The starting design is a 90-residue helical minibinder that lays its first and third helices against a mostly helical face of a STAS domain-containing protein from Streptomyces.

Target sequence: MPDPPSAHDPHEHHGFRGVGSRILHPFHRHTAEVVPHPGHVVVRLSGEITSENADQIGEGLREVLLTRPPILEIDLAWVTYLSCDGCRAVFIALLAARPHGTRVIVTHADSRTRPTLTQLGLTRVLDIYEETGPYHS

Starting binder sequence: SFIEKIEDKFMDMMDSKNGKKGRRELAEALQEVEEEVDEEDEEEKRNLRNVLRFLLVFYMEKNGISSDIKKKASNMSLKELAKAFIKLLQ

The predicted pose of the binder on its target:
């Protein structure tokens, strides 16, 4: 976006590193958004995550992973419902992260979301935390 | 555990440029499930069944495979799911 970057952005790099900003806005609705965090990428999901949005969310996660962060945190604190089909978004991220060696973790997986992740075995193949993950500072 | 092994082999298969080797290794893991799953407790068997159903449907969608298996998968047993998956990998 050639949006004057909310006007407060200094143009530290030519183009405002538009590539970075563009990658950091891969989501249409605020069911998923990148959260500023030092040292790794955090994507917060919110609302209901189901078959109707899992592919869009997964695609956005894949785009975030193009920057090859050492860690991708998927924050579920604002998720009100997670269906089995919705877990496709997390699985797409796992597949996208493997070629880059990116570690995927899931945080704030509480009683609304953890049972579904467990049912699909995701607790065995990625790090899942009921609260803040180990990289929170 | 069978769940971790199956998911790891599935992900290896999806990453592999040598798709034939990845399919063979996953098929071998699924055959172990067919032969040994009765030794697992009921919760593990239930979870493994859910994992197999999820991965089978995911695989079919990613590969454009049209089959009545998607419709039937919710009612298939763990061993039926494993057999169906092995057949698709061949």
């Amino acid at each position: 976006m050639p949006d004057p970057p909310s006007a407060h952005d200094p143009h530290e790099h030519h183009g405002f590193r538009g590539v970075g900003s563009r990658i950091l806005h891969p989501f249409h609705r605020h069911t998923a958004e990148v959260v500023p965090h030092p040292g790794h990428v955090v994507v917060r999901l919110s609302g209901e995550i189901t078959s109707e949005n899992a592919d869009q969310i997964g695609e956005g996660l894949r785009e975030v992973l193009l920057t090859r962060p050492p860690i991708l945190e998927i924050d579920l604190a604002w998720v009100t419902y997670l269906s089995c089909d919705g877990c496709r978004a997390v699985f797409i991220a796992l597949l996208a992260a493997r070629p880059h060696g990116t570690r995927v973790i899931v945080t704030h997986a509480d009683s609304r979301t953890r049972p579904t992740l467990t049912q699909l075995g995701l607790t065995r193949v990625l790090d899942i935390y009921e609260e803040t993950g180990p990289y929170h500072s | 555990s069978f769940i971790e092994k199956i998911e790891d082999k599935f992900m290896d298969m999806m990453d592999s440029k040598n798709g034939k080797k990845g399919r063979r290794e996953l098929a071998e893991a699924l055959q172990e499930v067919e032969e040994e799953v009765d030794e697992e407790d009921e919760e593990e068997k239930r979870n493994l069944r859910n994992v197999l159903r999820f991965l089978l449907v995911f695989y079919m969608e990613k590969n454009g495979i049209s089959s009545d298996i998607k419709k039937k998968a919710s009612n298939m047993s763990l061993k039926e799911l494993a057999k169906a998956f092995i057949k698709l990998l061949q």

The binder's Phe10, Met11, Phe54, Leu55 and Phe58 gather around the target's Phe91. Binder Asp12 and Asp15 form salt bridges with target Arg98, and binder Glu44 forms one with target Arg124. All effects on binding are estimated from computed structures and have not been tested experimentally. Each candidate is made from the best design so far and compared with it.

What does F54W do in the binder's third helix? It is predicted to impair binding severely. Phe54 sits among the target's Cys87, Arg88, Phe91 and Leu120, whereas the tryptophan version has no reliable placement on the target. The larger ring may not fit this space.

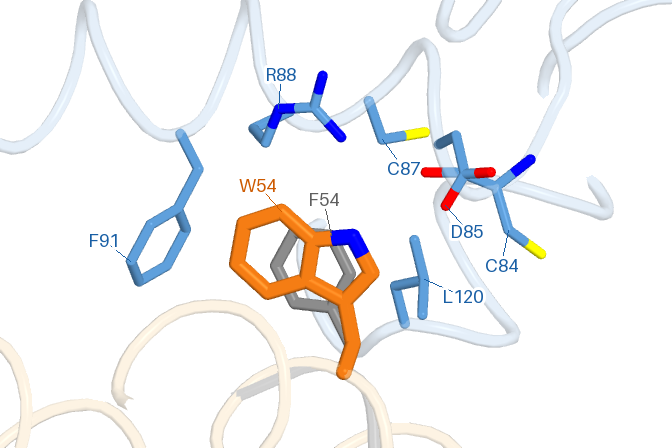
F54W is overlaid on the earlier pose, with the old side chain gray, the new one orange and target residues, including Cys87, Arg88, Phe91 and Leu120, blue. In every panel, a dashed line is a polar contact in that particular model; the discussion ignores those that don't recur across predictions.

How do D8S, M11R and E44Q fare together? Predicted affinity decreases sharply, and no dependable complex emerges. Binder Asp8 only grazes the target, but Met11 rests against target Phe91, Leu95 and Arg98, and Glu44 pairs with target Arg124. A positive charge near Arg98 and the loss of a salt bridge could both hurt, though their effects cannot be separated here.

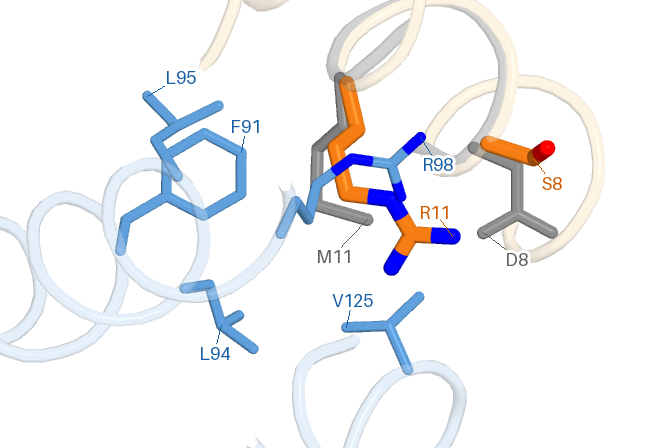
M11R and D8S are overlaid on the earlier pose near target Phe91, Leu95, Arg98 and Val125.

What follows from E7Q in the first helix? The predicted effect is negative. Glu7 lies against target Gly121 and Val125, while glutamine instead makes a hydrogen bond to the backbone of target Leu120. That bond apparently does not make up for the lost packing or charge.

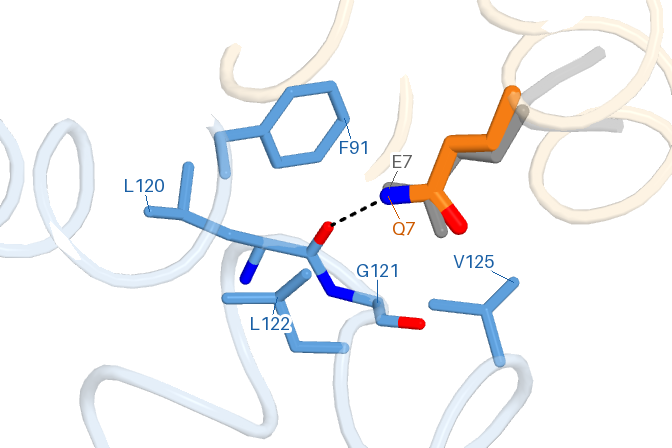
E7Q is shown with target Leu120, Gly121 and Val125.

What if E7R, F10L and D15E are combined? This candidate is predicted to impair binding greatly, and its position on the target becomes uncertain. The original residues touch target Gly121 and Val125, Phe91, and Arg98, respectively. The substitutions reverse a charge, remove an aromatic ring and lengthen an acidic side chain, so this result alone cannot single out a cause.

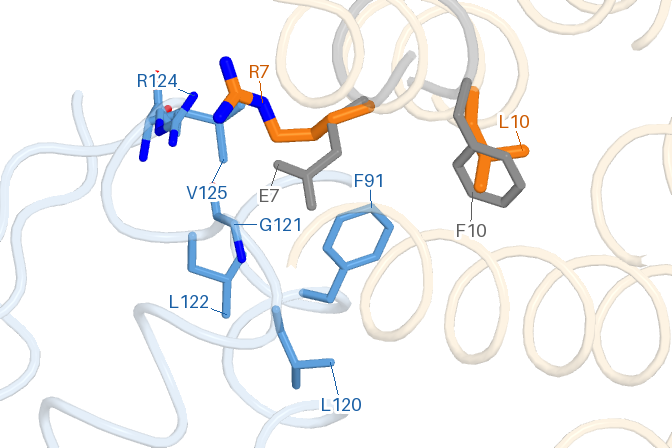
E7R and F10L are overlaid on the earlier pose beside target Phe91, Gly121 and Val125.

How does N47Y affect the design? Predicted affinity falls steeply. Asn47, in the third helix, only brushes target Gln119, but Tyr47 meets target Arg98 in a different binding arrangement. The bulky ring may be hard to accommodate in the original one.

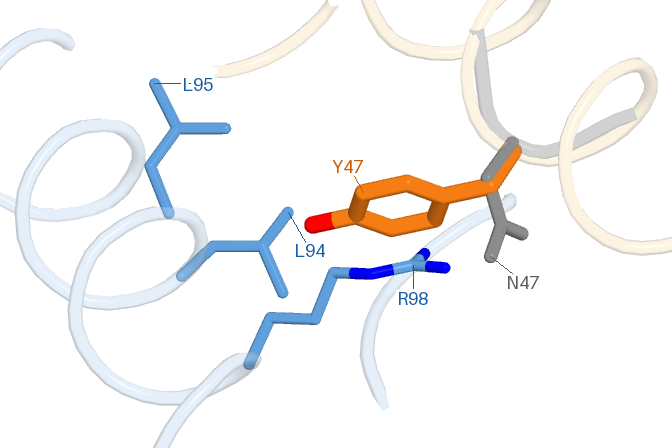
N47Y appears near target Leu94, Leu95 and Arg98, with the old binder overlaid on the new pose.

What happens with F54P? The predicted effect is strongly negative, with no trustworthy docking arrangement. Proline cannot reproduce the phenyl ring's reach across target Cys87, Arg88, Phe91 and Leu120, and it tends to disrupt helices. Together with the tryptophan result, this suggests a site closely matched to phenylalanine.

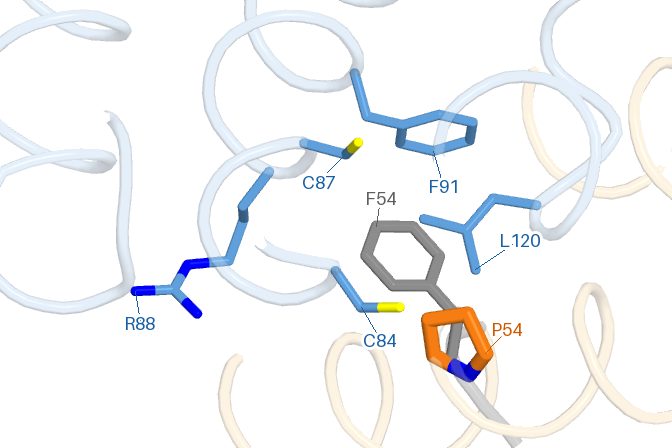
F54P is overlaid on the earlier pose among target Cys87, Arg88, Phe91 and Leu120.

What comes of making D15I, F54M and F58M at once? Predicted affinity decreases greatly, and the binder sits differently. Position 15 leaves target Arg98 for Asp85 and Leu120. Binder Met54 moves to target Leu95 and Arg98, while Met58 touches Phe91 and Leu94. Flexible methionines may fail to anchor the third helix as the two rings do around target Arg88 and Phe91, but no substitution is isolated.

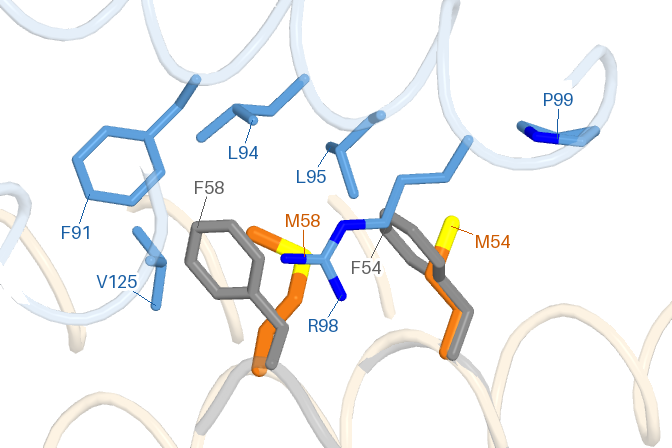
F58M and F54M appear near target Phe91, Leu94, Leu95 and Arg98, with the old binder overlaid on the new pose.

What does I3E do near the start of the first helix? It is predicted to impair binding markedly. Ile3 rests against target Arg124, whereas glutamate hardly reaches it, despite their opposite charges. Binder Glu7 also loses its contact with target Val125. Nonpolar packing seems more useful here than an added charge.

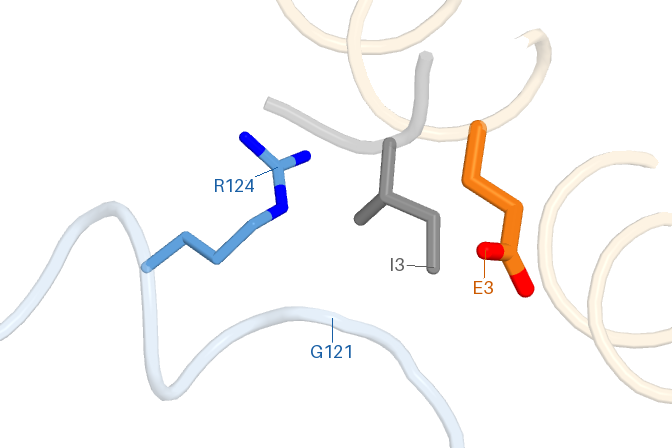
I3E is shown with target Gly121 and Arg124.

How does D15V fare farther along that helix? Predicted affinity increases greatly. Valine gives up the salt bridge to target Arg98 but still lies against that residue, and it adds contacts with Leu95 and Pro99. A compact hydrophobic side chain probably suits this carbon-rich patch better than aspartate does. D15V is carried forward.

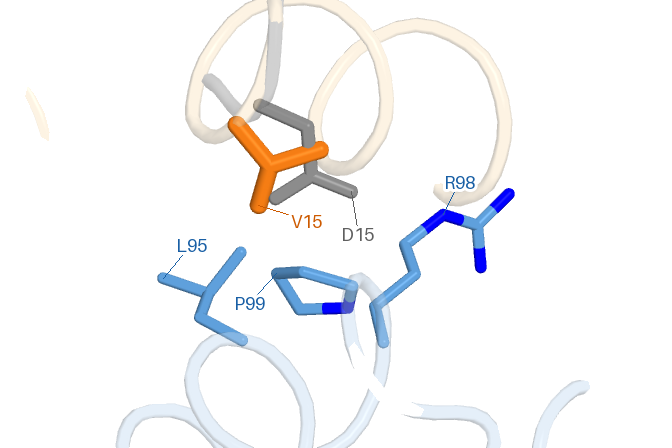
D15V is shown with target Leu95, Arg98 and Pro99.

What is the effect of F10L as a single substitution? It is predicted to impair binding severely. Phe10 contacts target Phe91, and with leucine the binder cannot be placed with confidence. Since leucine is also hydrophobic, the size or flat shape of the ring probably matters.

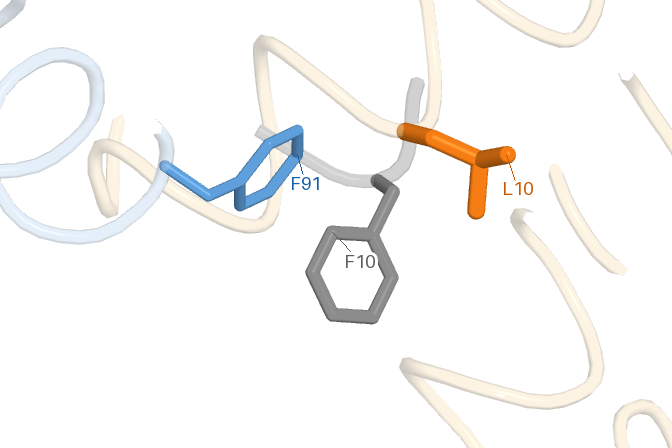
F10L is overlaid on the earlier pose beside target Phe91.

What about N50V in the third helix? The predicted effect is large and negative. In the best design so far, Asn50 only skims target Gln119 and Leu120, yet valine leaves the complex poorly defined. Such light contacts do not explain the size of the loss.

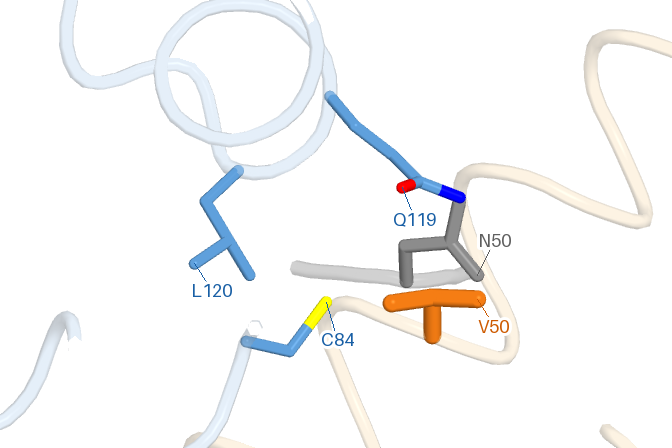
N50V is shown with target Cys84, Gln119 and Leu120.

What does S1D do at the binder's amino terminus? It is predicted to improve binding. Serine's hydrogen bond to target Arg124 becomes a salt bridge, which plausibly adds electrostatic attraction at an existing polar contact. S1D joins D15V in the best design so far.

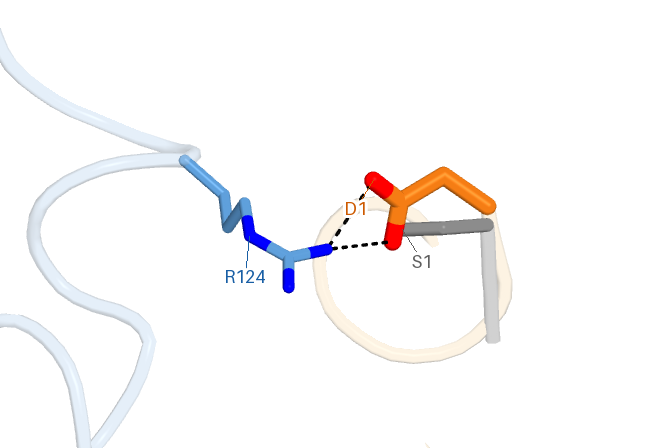
S1D is shown with target Arg124.

How does the design respond to E44A? Predicted affinity drops sharply. Alanine loses the third helix's salt bridge to target Arg124 and makes no lasting contact of its own. Binder Asp1 gains packing against Arg124, but Ile3 loses touch with target Gly121, and Met11 with target Leu94. The acid at position 1 apparently cannot stand in for Glu44.

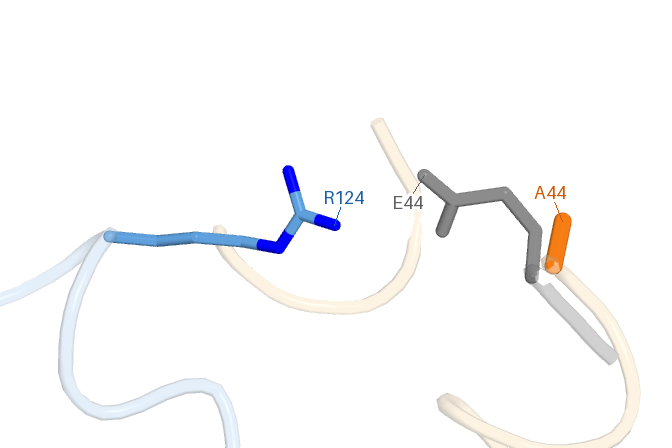
E44A is shown with target Arg124.

What results from V51Q? The predicted effect is strongly negative. Val51, in the third helix, lies against target Leu120, whereas Gln51 forms a hydrogen bond with target Arg98 in a rearranged complex. A long polar side chain may not fit beside Leu120.

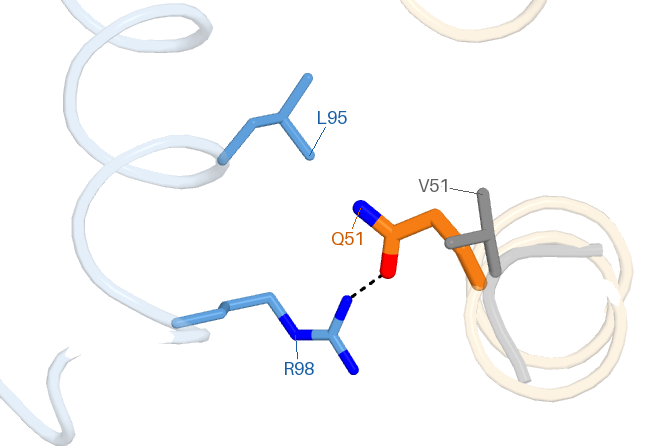
V51Q appears near target Leu95 and Arg98, with the old binder overlaid on the new pose.

What happens when E7Y, V51S and A73S come together? Predicted affinity increases. Tyr7 keeps glutamate's contacts with target Gly121 and Val125, adds Phe91 and Leu122, and forms a hydrogen bond to the Leu120 backbone. Ser51 trades packing against Leu120 for another bond to that backbone, while position 73, in the fourth helix, has no consistent target contact before or after. Elsewhere, binder Asn50 gains a hydrogen bond to the backbone of target Gln119 and packing against Leu120, and binder Val15 loses its contact with Leu95.

Tyrosine may help by supplying both the bond seen with Gln7 and broad packing, and serine may be small enough to fit where Gln51 would not. No single substitution can be credited, and all three are carried forward.

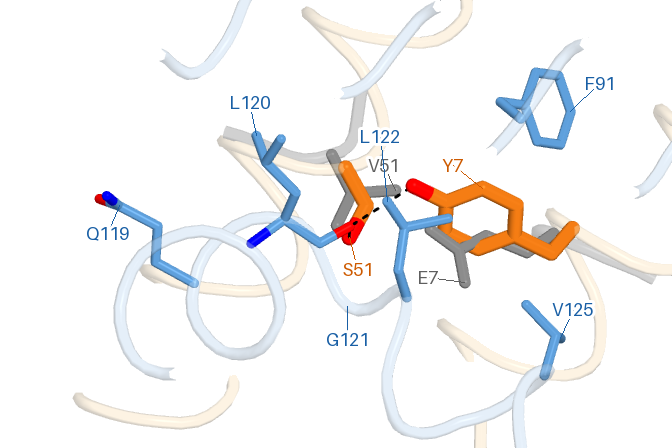
E7Y and V51S are shown with target Phe91, Gln119, Leu120, Gly121, Leu122 and Val125.

How does F10Y compare? Predicted affinity is about the same. Tyrosine keeps the contact with target Phe91, consistent with a preference for an aromatic ring, although binder Asn50 loses its packing against target Leu120. The best design so far retains Phe10.

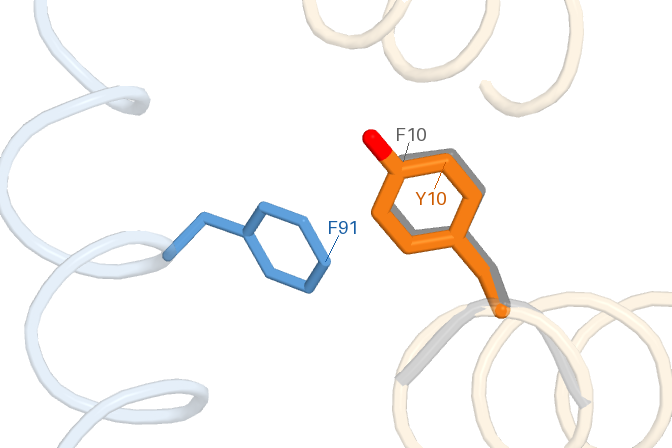
F10Y is shown with target Phe91.

What does V57Y do in the third helix? The predicted effect is essentially neutral. Neither side chain engages the target steadily. A salt bridge between binder Glu61 and target Arg88 disappears with little apparent cost, and Val57 stays.

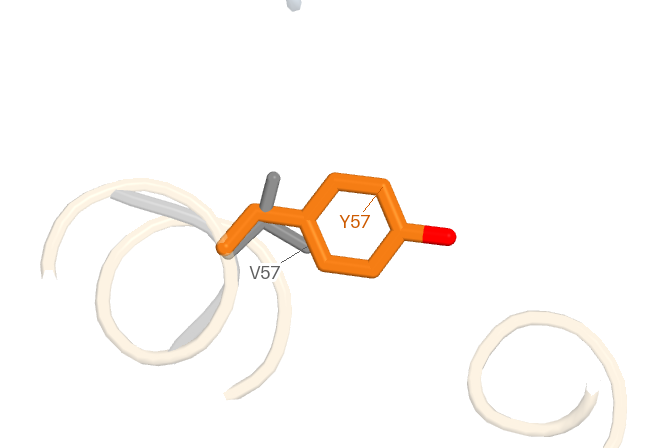
V57Y is shown with no target residue close enough to be drawn.

The best design overall carries S1D, E7Y, D15V, V51S and A73S. It is predicted to bind far better than the starting design, and its interface is modeled with confidence.

Final binder sequence: DFIEKIYDKFMDMMVSKNGKKGRRELAEALQEVEEEVDEEDEEEKRNLRNSLRFLLVFYMEKNGISSDIKKKSSNMSLKELAKAFIKLLQ

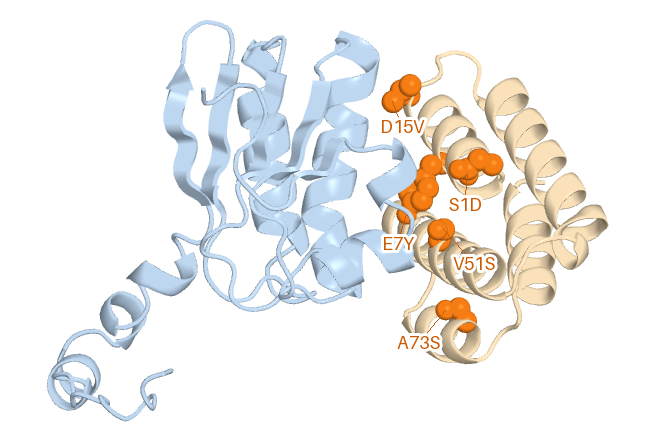
The whole final complex shows the target in pale blue and the binder in pale orange, with side chains that differ from the start as orange spheres.

Against this target, the predictions favor a hydrophobic core around Phe91 and Leu95. The binder supplies it with phenylalanine at 54, phenylalanine or tyrosine at 10, and Met11, Met14, Leu55 and Phe58, although these last four are not varied individually. Beside target Pro99, valine is preferred to aspartate at binder position 15, while Asp8 and Asp12 pair with target Arg98. Target Arg124 is best served by acids at binder positions 1 and 44 and nonpolar isoleucine at 3. Along target Gln119 to Leu122, the favored combination is binder Tyr7, Asn50 and a small Ser51, all forming hydrogen bonds to the target backbone.

The predictions argue against tryptophan or proline at binder position 54, leucine at 10, glutamate at 3, glutamine at 7 or 51, tyrosine at 47, valine at 50, and removal of the acid at 44.